The target, a phosphohistidine phosphatase from Bacteroidota: MVKKSKTEEAETRKLILIRHSKAEDFSSEISDFERSLTVRGKVNSRLMAEILKAKGEEPGRVISSPAFRALETALIFCREYEISPAEIRLAPELYHGLSEAEFLHFMQQQSDEDHTVTLFGHNPLITELAAYFAADEPEILPKTGIYCLEFQAASWREVEPESGRTLYFLTPRELA

The starting binder, a nanobody (VHH): EVQLVESGGGLVQAGGSLRLSCVASGITFSLAYMAWYRQPPGNERDWVATIFLDMTFYADSVKGRFTVSRDNAKNTLYLQMNSLEPEDTATYYCWDRFRRIWGQGTLVTVSS

Predicted structure:
């Protein structure tokens, strides 16, 4: 008779990928880094955060690109979840880019105490992250899109490419 | 080259008010993402408030009593502290989140 072990308990990791909401258009007066959300973008961010919260989802470790539009989206989510801004980690590589080899390393460096990690970023990178890790056919993230992958893994070091099952994909169409 | 200097601390009676200032010096820069932290005597630094663009956030212990604001023309961050309590006694620091720069701190002592 095989004894039940600790490894037989549900050992999952969740990766939530969120693309920033609608931002102001390009302008000669504002750098790309400093482009902030439009009024519509702020509203959509709040409403999508409410939808995610209503699903019973918790964002866990919040990591954001430092670019204004991504950080603003992240902070709106944090407000809805009552998460302190002090808990947000800034990851410049989510703005400047990562190679595919760096995708794996980035996720494998996450703390094992963080069962869920939520990334706020930009296309094409955020969609490429989803495609790299998804076991199933990935979707292209629209602005304010939320893509959740679940891995059967006891640690982030065990997460592998193409091994994440899509739990849900939420888009602004949810807002009618 | 870039420095943050807090001021406005001091001794105040419980129930009183103080306004802290944090002046940025060096090259002109945006104070887009700033925070206040405080370190009570013998304790770790605790988050107090954050401002990013027009968004403000507060620790539960100070909500409704403290207000963070910014005057970009003066390169100054403010913390208005009302209804002060003895447990608000701490050295208060401003923090530039993008540049990862701390100020030197200003001491606030709230007496009973």
């Amino acid at each position: 008779m095989v004894k039940k072990s600790k490894t037989e308990e549900a050992e999952t990791r969740k990766l939530i990928l969120i693309r920033h909401s609608k931002a102001e258009d390009f302008s000669s007066e504002i750098s790309d880094f400093e482009r902030s959300l439009t009024v519509r973008g702020k509203v959509n961010s709040r409403l999508m955060a409410e939808i995610l919260k209503a699903k019973g989802e918790e964002p866990g470790r919040v990591i954001s690109s430092p670019a204004f539009r991504a950080l603003e989206t992240a902070l709106i989510f944090c407000r809805e979840y009552e998460i302190s801004p002090a808990e947000i980690r800034l990851a410049p590589e989510l703005y400047h880019g990562l190679s595919e080899a760096e995708f794996l390393h980035f996720m494998q460096q996450q703390s094992d105490e963080d069962h869920t990690v939520t990334l706020f970023g930009h296309n094409p990178l955020i969609t490429e992250l989803a495609a790299y890790f998804a076991a199933d056919e990935p979707e292209i993230l629209p602005k304010t899109g939320i893509y959740c992958l679940e891995f059967q893994a006891a640690s982030w070091r065990e997460v592998e490419p193409e091994s994440g099952r899509t739990l849900y994909f939420l888009t602004p169409r949810e807002l009618a | 080259e870039v420095q943050l200097v807090e001021s406005g601390g001091g001794l105040v009676q419980a129930g009183g008010s103080l306004r802290l200032s944090c002046v940025a010096s060096g090259i002109t820069f945006s104070l887009a993402y700033m925070a206040w932290y405080r370190q009570p005597p013998g304790n770790e630094r605790d988050w107090v408030a954050t401002i990013f663009l027009d968004m403000t956030f507060y620790a539960d212990s100070v909500k409704g009593r403290f207000t963070v604001s910014r005057d970009n023309a003066k390169n100054t961050l403010y913390l208005q502290m009302n209804s002060l309590e003895p447990e608000d006694t701490a050295t208060y620091y401003c923090w530039d989140r993008f540049r990862r720069i701390w100020g030197q701190g200003t001491l606030v002592t709230v007496s009973s």

The site was a largely helical patch on the target. F68, L71 and L75 formed a hydrophobic surface along with P66, P85 and the strand residue L90, with charged K42, E72 and R79 nearby. The nanobody met it with all three CDRs and framework residue W47. Numbering is sequential along each chain and follows no antibody scheme. Every structure and binding verdict here came from computation, and none was measured.

Each mutant was built on the best design so far, called the template. Edits always refer to the nanobody.

The first mutant was F52Y, in CDR2, where the phenylalanine lay against target F68, L71, E72 and L75. It was predicted to bind far more weakly, so the starting design remained the template. The tyrosine hydrogen-bonded to the backbone of F68 and still touched E72 and L75, but lost L71. Fitting a hydroxyl into this mostly nonpolar spot probably cost more than the new bond returned.

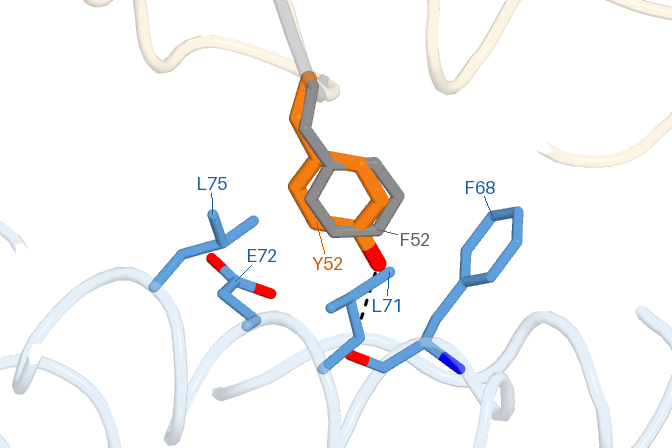
F52Y beside target F68, L71, E72 and L75, with the old side chain in gray, the new one in orange and target residues in blue. Each close-up shows one of several predicted models, with close polar atoms joined by dashes; some don't hold up in repeat predictions, and the text doesn't count them.

Y33F removed the hydroxyl from a CDR1 tyrosine that rested on target L71 and L90. This mutant was predicted to bind more tightly and became the template. The phenylalanine touched the same leucines, so the contacts alone did not explain the gain. A plausible reading is that a plain ring suited these greasy neighbors, with no polar group to strip of water.

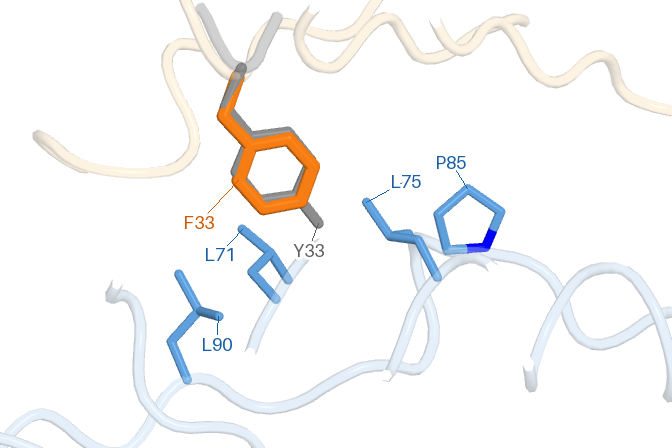
Y33F with target L71, L75, P85 and L90.

In CDR3, R97Q replaced an arginine that hydrogen-bonded to the target backbone at P85 and I88. The edit was expected to enhance affinity, and the template became Y33F+R97Q. Glutamine kept only the bond to P85. Since the arginine had formed no salt bridge with the target, a shorter, neutral donor may have served at a lower cost in desolvation and lost flexibility.

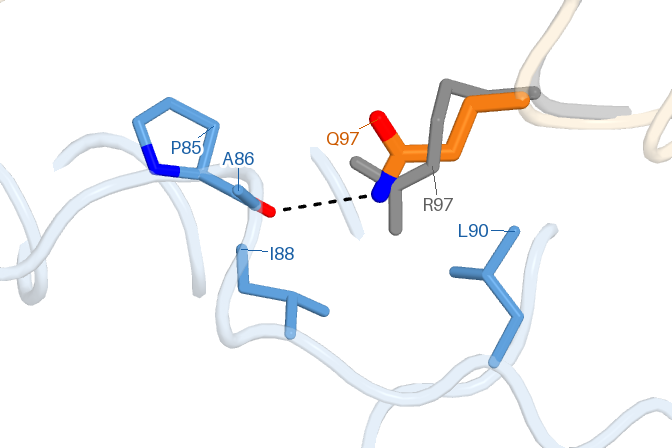
R97Q with target P85, A86, I88 and L90.

Next door, F98E put an acid in place of a ring that contacted target P66, F68, L71 and L90. By the model, this mutant was less likely to bind, and it was dropped. The glutamate left all those partners and touched only the target's own F33. A negative charge was probably a poor match for so hydrophobic a surface.

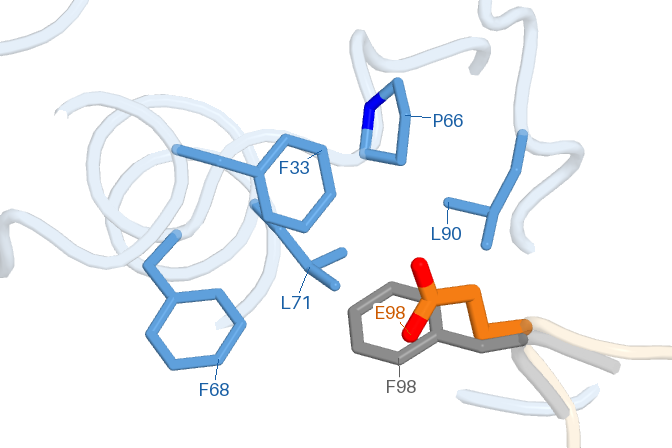
F98E with target F33, P66, F68, L71 and L90.

A32V enlarged a CDR1 alanine that sat against target F68. Predicted binding was about the same, and the template kept alanine. Valine touched F68 and reached nothing new, suggesting that there was room for its extra methyl groups but little for them to do.

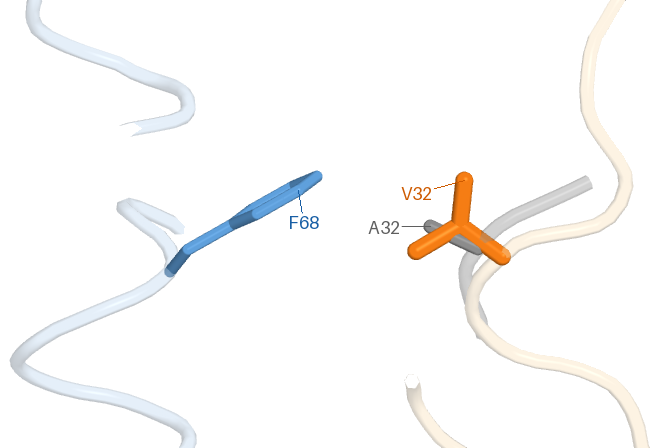
A32V beside target F68.

T56N changed a CDR2 threonine whose backbone hydrogen-bonded to target R79. Expected affinity hardly moved, so the edit was not kept. Asparagine made the same bond, as one might expect of a main-chain interaction that does not directly involve the side chain.

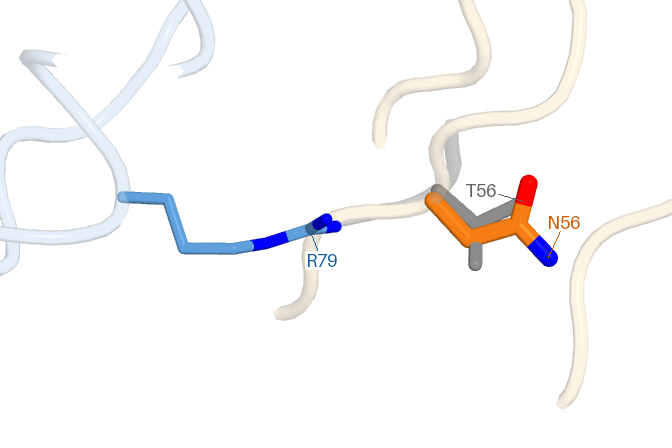
T56N beside target R79.

F57G removed the CDR2 side chain that lay across target L75, R79 and P85. The mutant was predicted to bind more weakly and was set aside. Glycine had no lasting contact with the target. Elsewhere, binder L31 replaced A32 against target F68, binder L53 met target E72, and binder Q97 gained a bond to the backbone of target I88. These shifts apparently could not make up for the missing ring, and glycine may also have loosened the backbone.

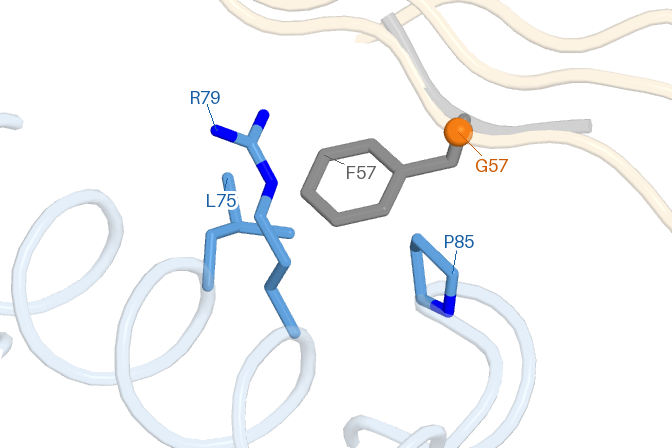
F57G with target L75, R79 and P85.

F52W put a larger aromatic where phenylalanine touched target F68, L71, E72 and L75. This edit was expected to reduce affinity, and the template stayed as it was. Tryptophan kept the same partners, but the surroundings shifted: binder L31 took over from A32 at target F68, binder F33 reached target L75, and binder F98 lost target P66. The extra bulk seems to have disturbed the fit of neighboring residues.

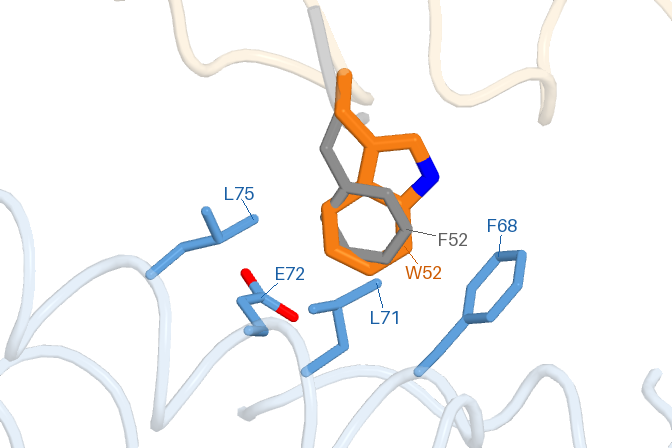
F52W with target F68, L71, E72 and L75.

R100K exchanged one basic residue for another at a CDR3 position with no persistent target contact. The mutant was about as likely to bind as the template, by the model, and was not adopted. Lysine did not engage the target either, so the interface presumably saw little difference.

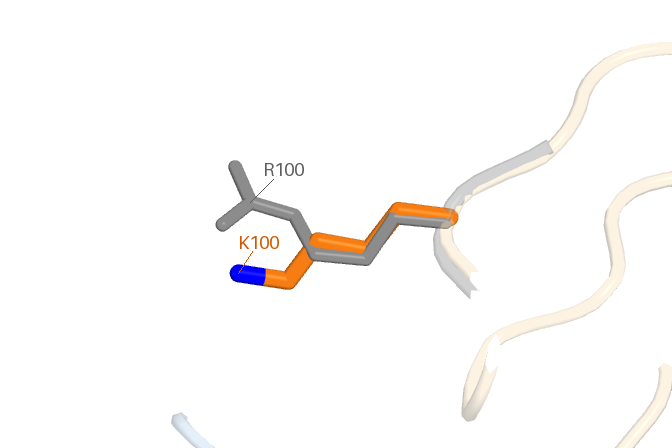
R100K, with no target residue close enough to be drawn.

T56L placed a hydrophobic side chain on the residue whose backbone bonded to target R79. Predicted affinity was essentially unchanged, and threonine stayed. The bond persisted with leucine, as it had with asparagine, which supported the idea that this position contributed mainly through its main chain.

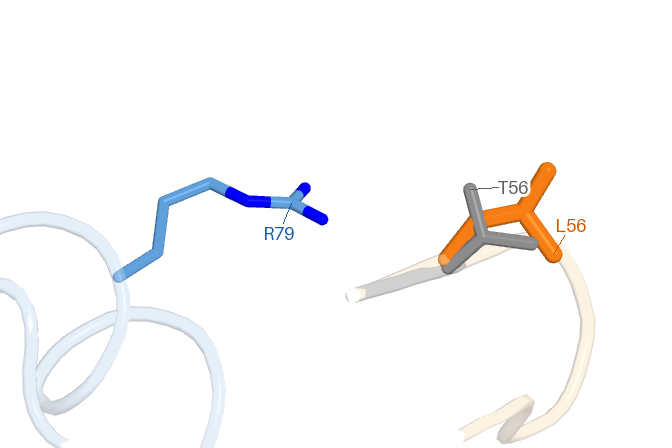
T56L beside target R79.

F98L swapped the CDR3 ring that covered target P66, F68, L71 and L90 for a smaller aliphatic group. The mutant was predicted to bind about as well as the template, which kept its phenylalanine. Leucine held on to F68 alone, a loss of contact that did not show in the outcome. This suggested that the trouble with glutamate here had been its charge more than the absence of the ring.

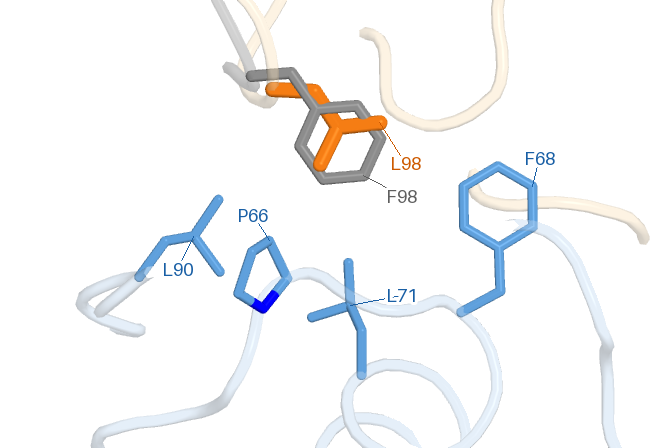
F98L with target P66, F68, L71 and L90.

F52P introduced proline into CDR2 in place of the ring lying on target F68, L71, E72 and L75. By the model, it was far less likely to bind, and it was discarded. Proline reached only L75, although binder F33 picked up target P85 and binder L53 picked up target E72 and L75. The lost aromatic surface was the likely cause, perhaps compounded by proline's restriction of the loop.

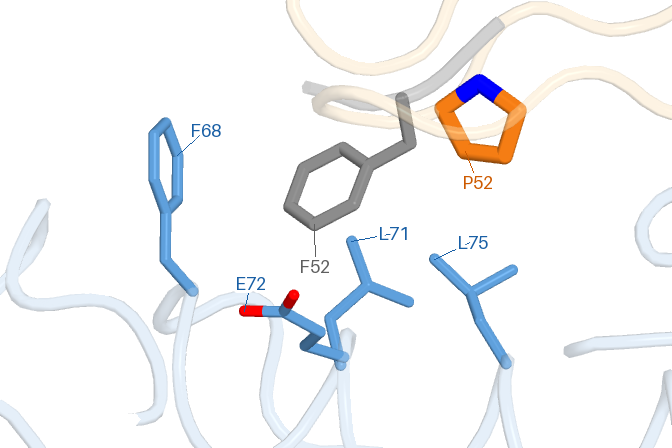
F52P with target F68, L71, E72 and L75.

F52S replaced that same phenylalanine, the neighbor of target F68, L71, E72 and L75, with a small polar residue. The edit was expected to reduce affinity sharply and was not carried forward. Serine also touched only L75, while binder F33, L53 and M55 gained contacts with target P85, E72 and R79, respectively. Because serine lacks proline's backbone constraint, the pair of results pointed to the missing ring as the shared problem.

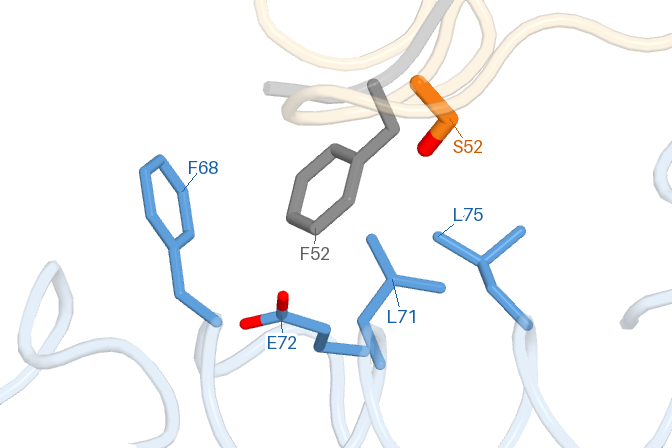
F52S with target F68, L71, E72 and L75.

D54E lengthened a CDR2 aspartate that formed a salt bridge with target K42 while sitting near the like charge of target E72. There was no real change in predicted binding, so aspartate remained. Glutamate made no stable contact with the target. Losing an attraction and a repulsion together may have evened out, or neither may have mattered much.

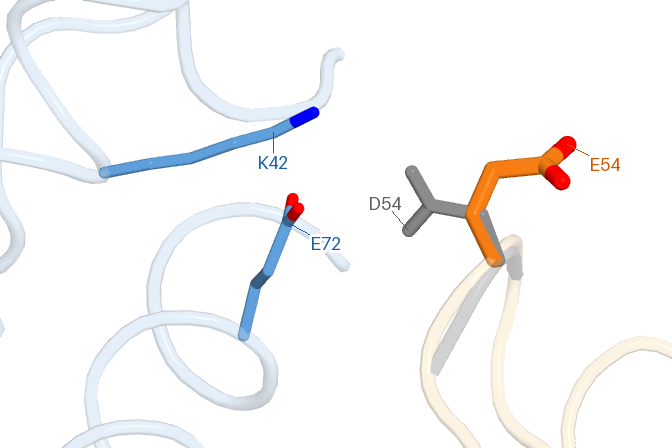
D54E with target K42 and E72.

F29Y added a hydroxyl to a CDR1 ring that had no regular partner on the target. Expected affinity stayed about level, and the template was unchanged. The tyrosine just grazed target E34, probably too lightly to matter.

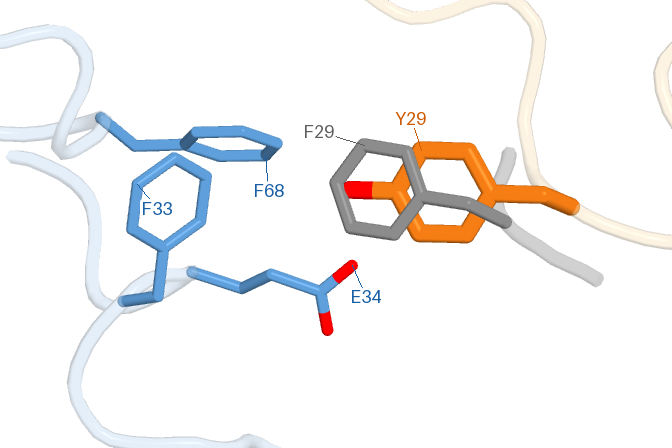
F29Y with target F33, E34 and F68.

F52Y then came up again, now on the Y33F+R97Q template, where the phenylalanine still contacted target F68, L71, E72 and L75. The mutant was predicted to bind much more weakly and was rejected. Tyrosine again bonded to the backbone of F68, and this time it kept L71 along with E72 and L75. Losing L71 therefore could not account for both results, and the cost of accommodating the hydroxyl was the likelier explanation.

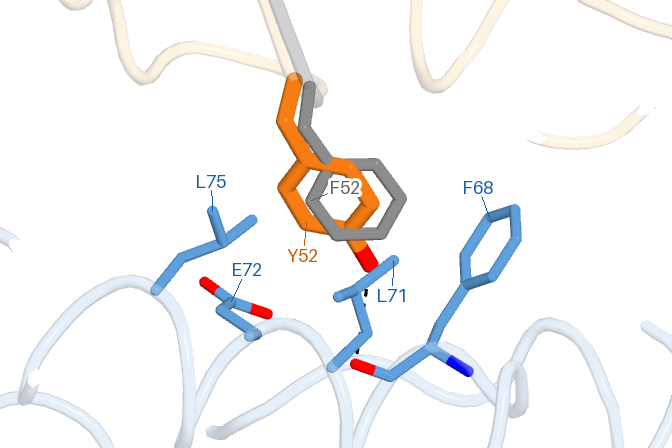
F52Y on the Y33F+R97Q template, with target F68, L71, E72 and L75.

F57W enlarged the CDR2 ring that rested on target L75, R79 and P85. The model made this mutant less likely to bind, and phenylalanine was retained. Tryptophan touched the same residues, while binder M55 gained target R79 and framework W47 lost target S84. The contacts gave no clear cause, though the bigger ring may have crowded its neighbors.

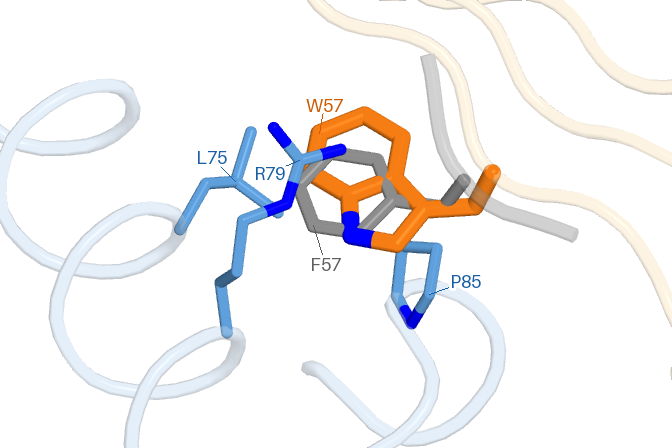
F57W with target L75, R79 and P85.

The best design overall was Y33F+R97Q, which had a confidently modelled interface and was predicted to bind more tightly than the starting nanobody.

Its sequence: EVQLVESGGGLVQAGGSLRLSCVASGITFSLAFMAWYRQPPGNERDWVATIFLDMTFYADSVKGRFTVSRDNAKNTLYLQMNSLEPEDTATYYCWDQFRRIWGQGTLVTVSS

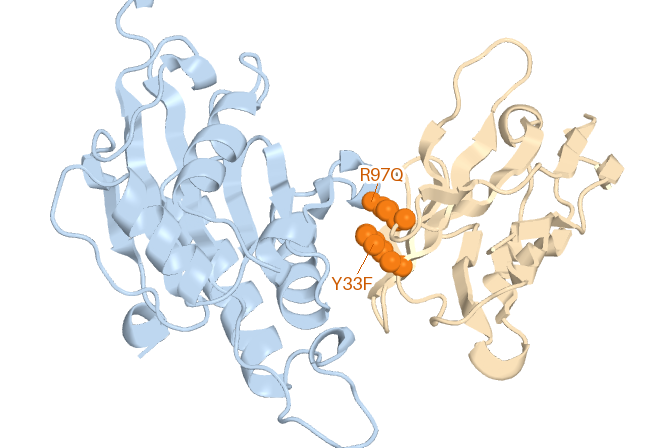
The whole final complex, with the target in pale blue, the binder in pale orange and the side chains changed by Y33F+R97Q as orange spheres.

For this target, the predictions favored nonpolar side chains of the right size over the surface formed by F68, L71, L75, P85 and L90. Binder position 52 was the most demanding of those tested: phenylalanine beat tryptophan, and beat tyrosine, proline and serine by a wide margin. Position 57 also favored phenylalanine over both glycine and tryptophan, and position 33 favored it over tyrosine. Position 98 accepted either phenylalanine or leucine. Binder W47, T50, L53 and M55 also lined the interface, but were never varied.

Among the polar contacts, the predictions favored neutral glutamine over arginine at binder position 97, facing the target backbone at P85. Position 56 held target R79 through its backbone with every side chain tried, and conservative edits at 29, 32, 54 and 100 made little difference. The things to avoid, by the model, were a hydroxyl on the ring at 33 or 52, an acid at 98, and either shrinking or enlarging the rings at 52 and 57.